# Mutating a helical minibinder against an ASCH domain-containing protein

The starting design is a 63-residue minibinder with two helices and a C-terminal tail, and its target is an ASCH domain-containing protein from Enterococcaceae. All structures are models, and any gain, loss or tie in binding is computed rather than measured.

Target: MTIEKYWQTFLEANNFPTETTYFESFYFGNSRESAEELLKLVLDGQKTATSSAQAEYQVSGTKEPQVGDYSIVTDFEGNPQCIIQTTEILKLPFKDMTYAICKLEGEDLTLKTWQEKHIAFFDAVGKQIGYTFSWDMIIIFEIFRVVYR

Starting binder: QNNLSEAERFRLEAEAELRRAQEELARARADDSLSPEEKKRRMQEAARKILEAMKKLNGFRLQ

This is the structural model for those sequences.
């Protein structure tokens, strides 16, 4: 099923207007194995949050996520698997992250492993699209719920 | 190689999109004939295209 067909099926199932839009479609992770694992954590209720860098939206000129936004989570091949809705957004400097917050992403056992992974990721992305990772940079931490599968 | 799976073809196309968008960014950054506003617009568009391609290749929500 295509992303567009999946989205329209969701809109019909909930009696939403056909012109209703979603924010983004993506898979979690950076490999087939991590995408499958992270999707399982979402569907099992263990993963209820995700992080992005505010700088990503600034350098690309795209809108930041907002409470109430829908996103389509796919598998590694891009097949739609579920729809999540953002229920809360926290904005904080990277240096101010705590394990009480980042544990909601469902995978890391310590703040340190979360930090190491995200430093490497944001540094790589920033080099590609034109921002520089900093411990002071603003993280957009989205809390979400699964609303369709 | 002409019998690539749909998933393999999807990834190859995303890799080509990524390279093309990276070249767009480099060209916009280096083009001194552009007004500041036009340079910013082209660099933002290229950055957006890079992000779209990277999402197809590597996901963009690490977790």
């Amino acid at each position: 099923m295509t992303i567009e067909k999946y989205w329209q099926t969701f809109l019909e199932a909930n009696n939403f207007p056909t012109e209703t839009t979603y924010f983004e479609s993506f898979y979690f992770g950076n490999s087939r194995e991590s995408a499958e694992e992270l999707l399982k954590l979402v569907l099992d209720g263990q993963k209820t949050a995700t992080s992005s860098a505010q700088a990503e939206y600034q350098v690309s000129g795209t809108k930041e996520p907002q409470v109430g936004d829908y996103s389509i989570v796919t598998d590694f091949e891009g097949n739609p698997q579920c729809i999540i809705q953002t229920t809360e957004i926290l904005k904080l400097p990277f240096k101010d992250m705590t394990y009480a917050i980042c544990k909601l992403e469902g995978e890391d056992l310590t703040l340190k492993t979360w930090q190491e992974k995200h430093i490497a990721f944001f540094d790589a992305v920033g080099k590609q699209i034109g921002y520089t990772f900093s411990w002071d940079m603003i993280i957009i931490f989205e809390i979400f719920r699964v609303v369709y599968r | 190689q002409n019998n690539l799976s749909e998933a393999e073809r999807f990834r190859l196309e995303a890799e080509a999109e990524l390279r093309r968008a990276q070249e767009e960014l480099a060209r916009a950054r280096a083009d001194d004939s552009l007004s500041p506003e036009e340079k910013k617009r082209r660099m933002q568009e290229a950055a957006r295209k890079i992000l779209e391609a990277m999402k197809k290749l590597n996901g963009f929500r690490l977790q």

The binder's second helix lays Ala47, Ile50 and Leu51 against target Ile129. Its tail runs past target Tyr27 and Gly29, making backbone hydrogen bonds, while binder Leu62 rests against target Lys117, His118 and Phe121. The first helix reaches target Phe76 and Gln128. Each round mutates the best design so far, called the baseline.

## Round 1: K55H

The K55H variant is predicted to be a weaker binder than the baseline. Binder Lys55, in the second helix, forms a salt bridge with target Glu24, whereas histidine only packs against target Phe26. The shorter, mostly neutral side chain probably cannot replace that charge pair, so lysine stays.

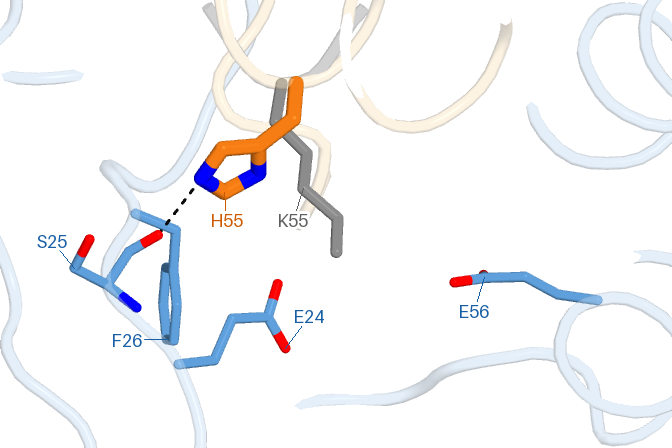
K55H near target Glu24 and Phe26, with the old side chain gray, the new one orange and target residues blue. Only one of the repeated predictions is pictured each time, with dashes for its possible hydrogen bonds; the description keeps to bonds found in a majority of the models.

## Round 2: Q63N

With Q63N, modelled binding is about as strong as the baseline's. The binder's last residue keeps its hydrogen bonds to target Lys47, Thr50, Glu105 and Lys117 but loses contact with Glu107 and Asp108. The shorter amide seems to do much the same job, and the baseline is unchanged.

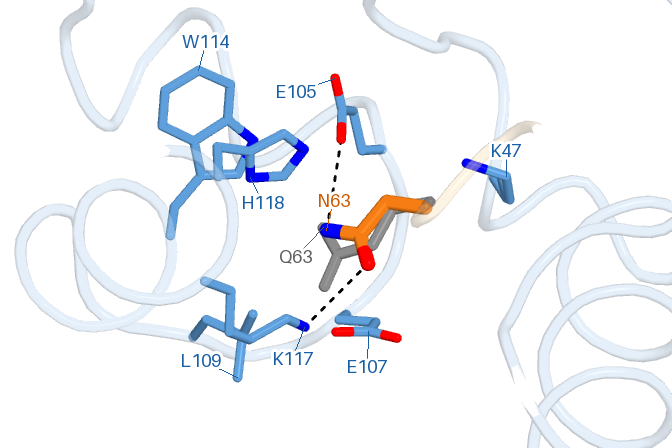
Q63N among target Lys47, Glu105, Lys117 and His118.

## Round 3: Q44Y/L62Y/Q63S

Grafting Q44Y/L62Y/Q63S onto the baseline greatly loosens its predicted grip. No reliable pose emerges. In the baseline, binder Gln44 hydrogen-bonds to the backbone of target Gln58, and Leu62 and Gln63 hold the tail near target His118. Disturbing both regions may be too much, though no single mutation can be blamed.

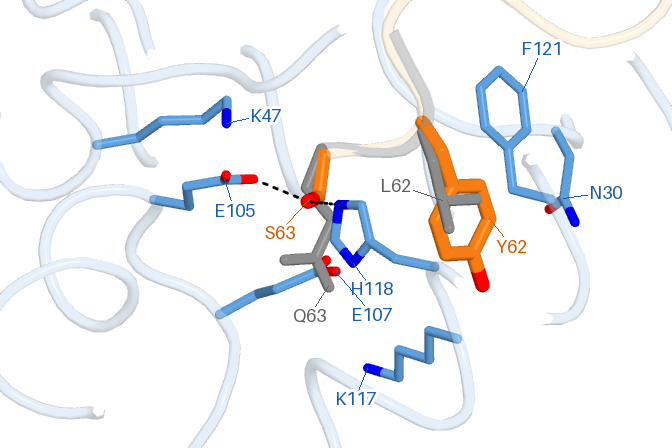
Q63S and L62Y near target Glu105, His118 and Phe121.

## Round 4: F10W/A47D/G59A

The F10W/A47D/G59A variant is computed to be a far weaker binder, and its placement is uncertain. Binder Phe10 has no stable contact to lose, but Ala47 sits against target Val59, Ser60 and Ile129, a largely nonpolar spot for a carboxylate. Replacing binder Gly59 could also strain the backbone where it bonds to target Tyr27.

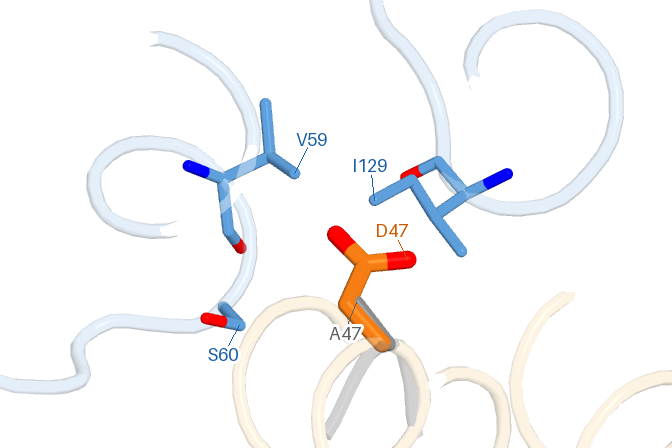
A47D laid onto the earlier pose, beside target Val59, Ser60 and Ile129.

## Round 5: Q44N

Q44N alone is expected to bind far more weakly than the baseline. Binder Gln44 bonds to the backbone of target Gln58 and packs against Ser60. Asparagine is one methylene shorter and may not reach, although that hardly explains why the model can no longer place the binder with confidence.

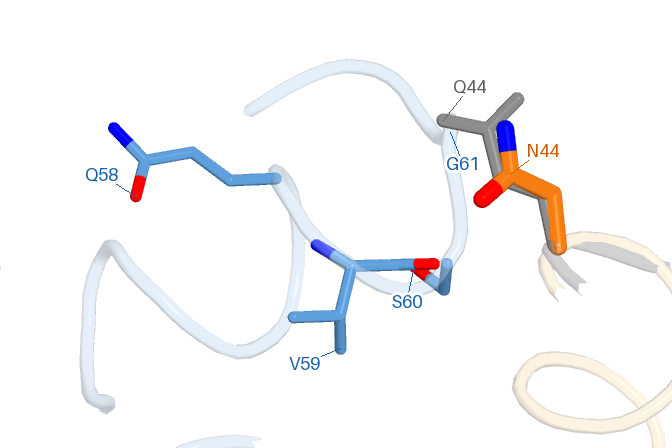
Q44N beside target Gln58, Val59 and Ser60.

## Round 6: R42Q/L51I/N58Y

Adding R42Q/L51I/N58Y improves the predicted grip, and this becomes the baseline. In the second helix, position 42 makes no lasting contact either way. Binder Ile51 keeps target Ile129 but leaves Glu56, and binder Tyr58 only grazes target Tyr27, Gly29 and Asn30, where asparagine had a backbone hydrogen bond to Tyr27. Binder Arg61 swaps its salt bridge with target Glu142 for one with Glu56. These mixed changes don't clearly explain the gain.

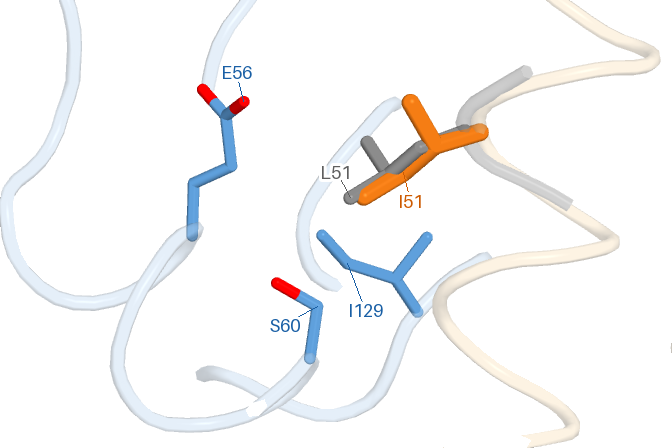
L51I near target Glu56, Ser60 and Ile129.

## Round 7: L57I/R61M/Q63L

Against the new baseline, L57I/R61M/Q63L is a much weaker binder in the prediction, with no dependable pose. Binder Leu57 has no persistent contact. However, methionine cannot replace binder Arg61's salt bridges to target Glu24 and Glu56, nor leucine binder Gln63's hydrogen bonds to target Glu105 and Asp108. These acidic patches plausibly need polar partners.

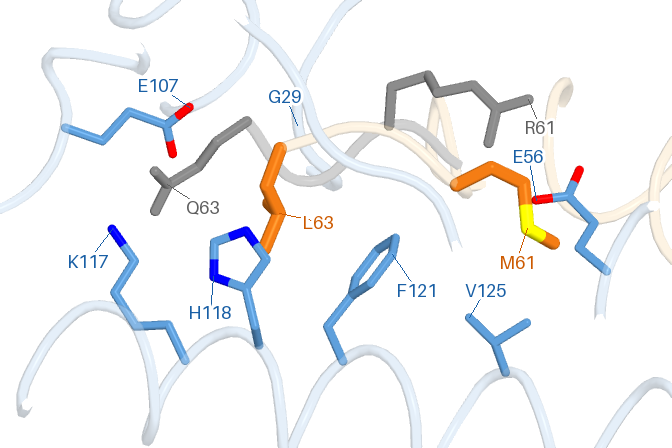
Q63L and R61M near target Glu56, Glu107 and His118.

## Round 8: M54N/L62N

M54N/L62N is modelled as binding far more weakly, without a trustworthy pose. Binder Met54 packs on target Val125 and Gln128, and binder Leu62 on target Lys117, His118 and Phe121. Two small amides probably cover these surfaces poorly, though their separate effects are unknown.

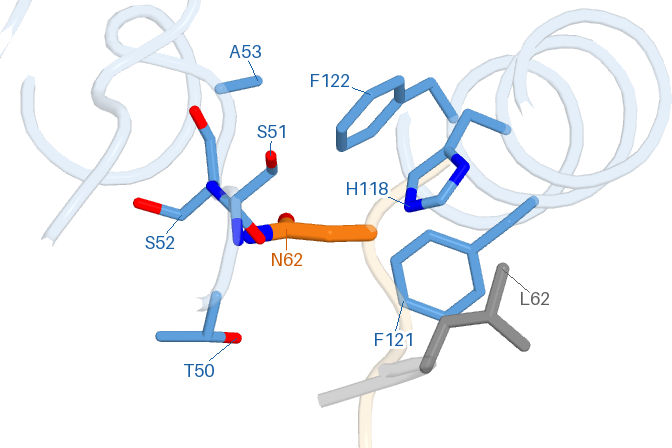
L62N laid onto the earlier pose, near target His118, Phe121 and Phe122.

## Round 9: E15L/L18H

Putting E15L/L18H into the first helix strengthens the predicted grip, and both are carried forward. Position 15 has no regular target contact before or after. Binder Leu18 only brushes target Gln128, whereas histidine hydrogen-bonds to it, and binder Gln22 gains a bond to that residue's backbone. Better polar pairing may outweigh binder Met54's lost contact with target Val125.

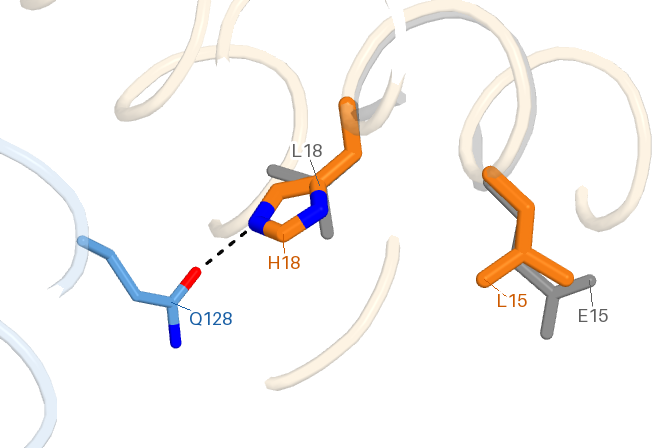
L18H and E15L, shown with target Gln128.

## Round 10: L62S

The L62S variant is a far weaker predicted binder than the baseline. No convincing pose is found. Serine is too small to reproduce binder Leu62's packing on target Lys117, His118 and Phe121, and in this background apparently nothing makes up for it.

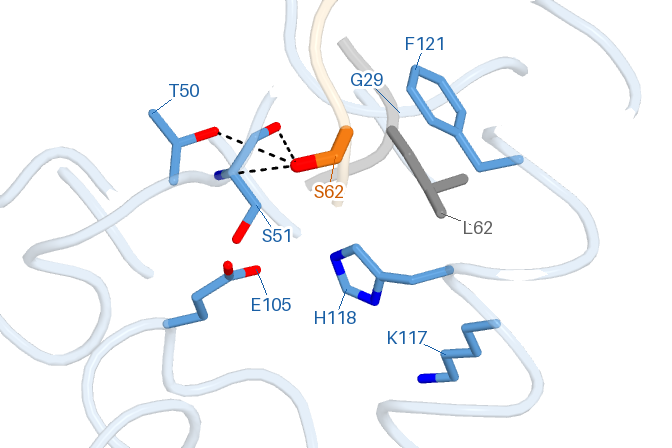
L62S near target Lys117, His118 and Phe121.

## Round 11: Q22M/Q63N

With Q22M/Q63N, the binder is computed to bind more strongly, giving a new baseline. Binder Met22 packs on target Gln128, giving up glutamine's hydrogen bonds. Binder Asn63 keeps the tail's polar bonds and trades packing on target Leu38 for Glu105. Q63N was about neutral earlier, which hints at methionine, but the background has changed since.

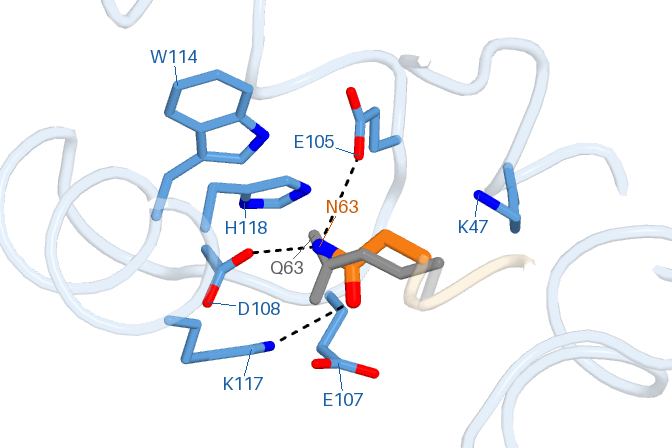
Q63N among target Glu105, Asp108, Lys117 and His118.

## Round 12: I51L/G59R

Introducing I51L/G59R sharply weakens the predicted grip and leaves the pose unresolved. Position 51 faces target Ile129, and the starting design accommodated leucine there. Suspicion therefore falls on binder Gly59, whose backbone bonds to target Tyr27. Glycine may allow a bend that larger residues resist, though neither replacement is tested alone.

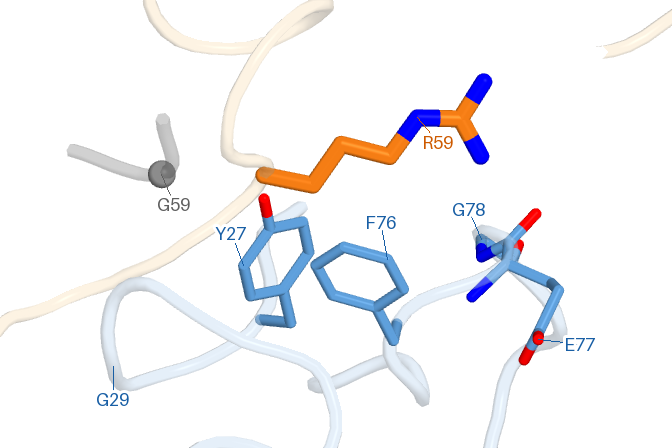
G59R laid onto the earlier pose, near target Tyr27, Gly29 and Phe76.

## Round 13: Q44E/R61K

The Q44E/R61K variant is expected to be a much weaker binder than the baseline. Binder Glu44 still touches target Ser60 and Gly61 but loses Val59 and the bond to the Gln58 backbone, perhaps because a carboxylate cannot donate a hydrogen bond. Binder Lys61 keeps target Glu24, Phe26 and Phe28 while switching from Glu56 to Glu142. Either conservative-looking swap could be costly.

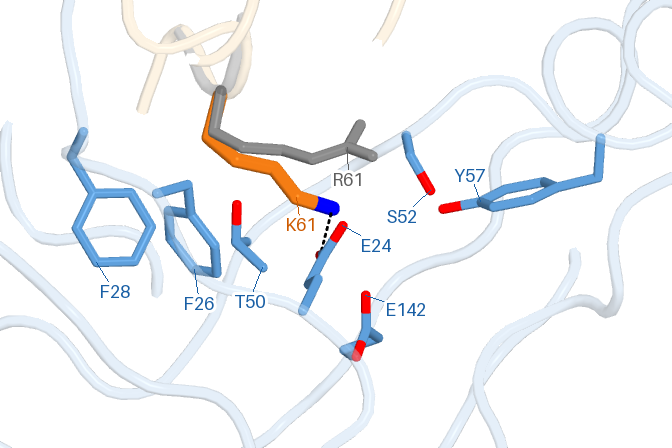
R61K near target Glu24, Phe26, Phe28 and Glu142.

## Round 14: M43R/Y58F/L62Y

M43R/Y58F/L62Y binds far more weakly than the baseline in the model. Binder Arg43 loses methionine's glancing contact with target Val59, while binder Phe58 gains a backbone bond to target Tyr27. Binder Tyr62 keeps target Lys117 and Phe121 but leaves His118 for packing on Gly29 and Asn30. The ring may fit poorly, and contacts also slip elsewhere, including binder Leu25 on target Ile129.

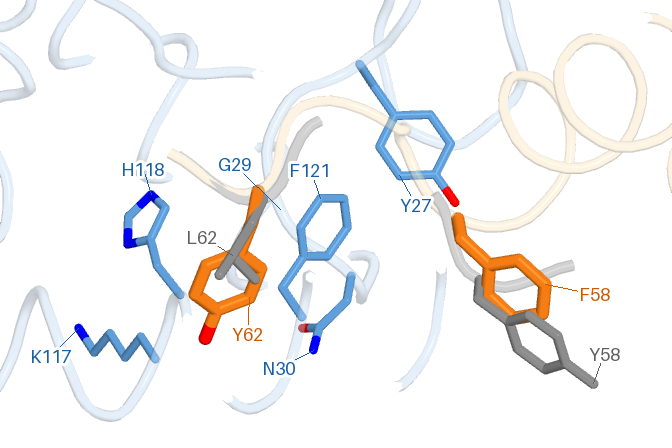
L62Y and Y58F near target Tyr27, Asn30, His118 and Phe121.

## Round 15: L62S

Grafting L62S onto the present baseline improves its predicted grip, and the mutation is kept. The pose shifts. Binder Ser62 now bonds to the backbones of target Tyr27 and Gly29, while binder Phe60 takes over leucine's place against target Lys117, His118 and Phe121. Binder Glu6 gains a salt bridge with target Arg32, binder Phe10 meets target Asn30, and binder Gln44 releases target Gln58.

This same mutation fared badly in round 10, and the backgrounds differ only by Q22M/Q63N. That pair may make the new arrangement accessible, though the contacts don't show how.

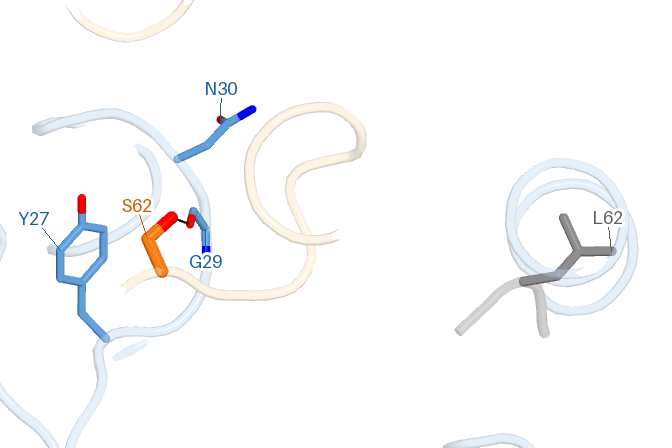
L62S with the old binder laid onto the new pose, near target Tyr27, Gly29 and Asn30.

## Round 16: H18F/F60L

The H18F/F60L variant is a weaker binder than the baseline by prediction. Binder Phe18 packs on target Gln128 but cannot make histidine's hydrogen bond. Binder Leu60 keeps target Gly29 and Phe121 yet loses Lys117 and His118, suggesting that it fills the site less well from this position. Both losses could contribute.

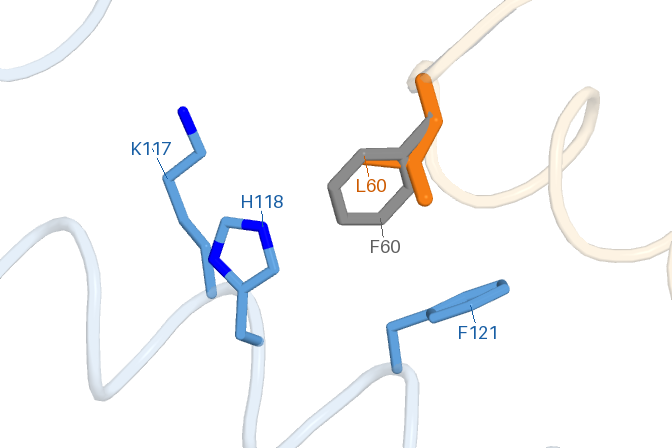
F60L beside target Lys117, His118 and Phe121.

## Round 17: E6A/R48Y/I50L

With E6A/R48Y/I50L, computed binding is far weaker and no pose is well supported. Alanine removes the charge that pairs binder Glu6 with target Arg32. Tyrosine replaces the flexible binder Arg48 against target Thr62, and leucine reshapes binder Ile50's contact with target Gln128 and Ile129. Their effects can't be separated.

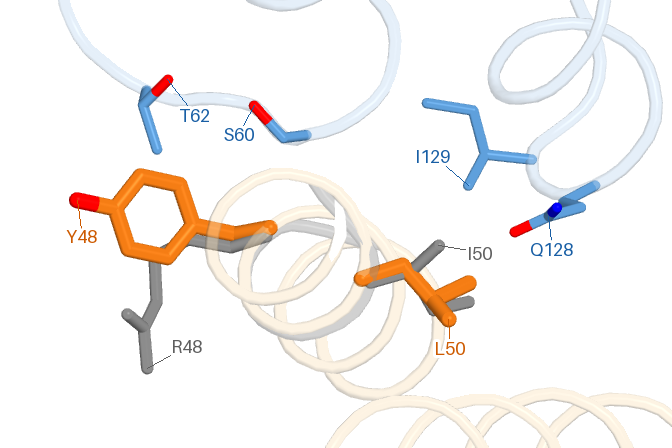
I50L and R48Y laid onto the earlier pose, near target Thr62, Gln128 and Ile129.

## Round 18: Q44R/A47L

Adding Q44R/A47L greatly loosens the predicted grip, leaving the binder's position in doubt. Binder Gln44 lies against target Ser60 and Gly61, and binder Ala47 against target Ser60 and Ile129. Both replacements are larger and may crowd this close approach of the second helix.

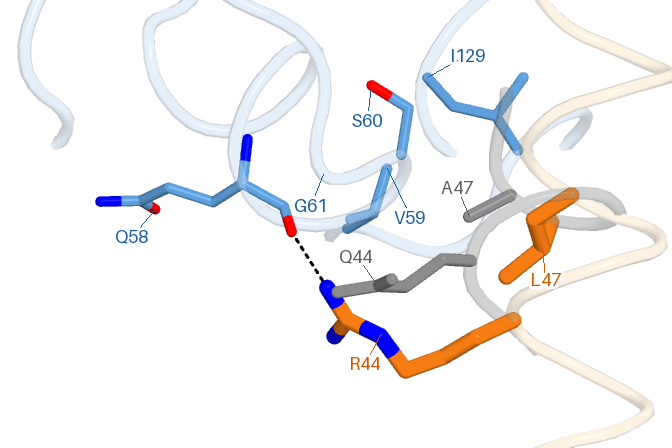
Q44R and A47L near target Ser60, Gly61 and Ile129.

## The resulting design

The best design is the round 15 baseline, carrying E15L/L18H/Q22M/R42Q/L51I/N58Y/L62S/Q63N. It is predicted to bind far more strongly than the start, with a confidently modelled interface.

Final binder: QNNLSEAERFRLEALAEHRRAMEELARARADDSLSPEEKKRQMQEAARKIIEAMKKLYGFRSN

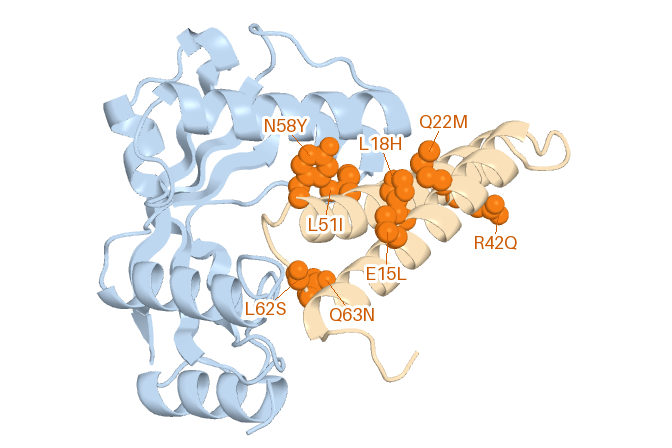
The whole final complex, with the target pale blue, the binder pale orange and side chains that differ from the start as orange spheres.

## What this target wants

The predictions favor nonpolar packing around target Ile129 and Val125, supplied by binder Ala47, Ile50, Ile51 and Met54. At target Gln128, they favor a hydrogen-bonding residue at binder position 18, with Met22 packing alongside.

The tail does best when it pairs with the backbone of target Tyr27 and Gly29 and sets a hydrophobic side chain against target Lys117, His118 and Phe121. Binder Leu62 fills that role at first and Phe60 after the shift, so a small polar residue at 62 appears useful only when the site is filled another way. Complementary charges surround the final interface: binder Glu6 with target Arg32, binder Lys55 with target Glu56, and binder Arg61 with target Glu24.

The models argue against removing those charges, replacing binder Gln44 or Gly59, or putting bulk or charge at binder position 47. Apart from Q44N and K55H, those warnings come from combined mutations, so they remain tentative.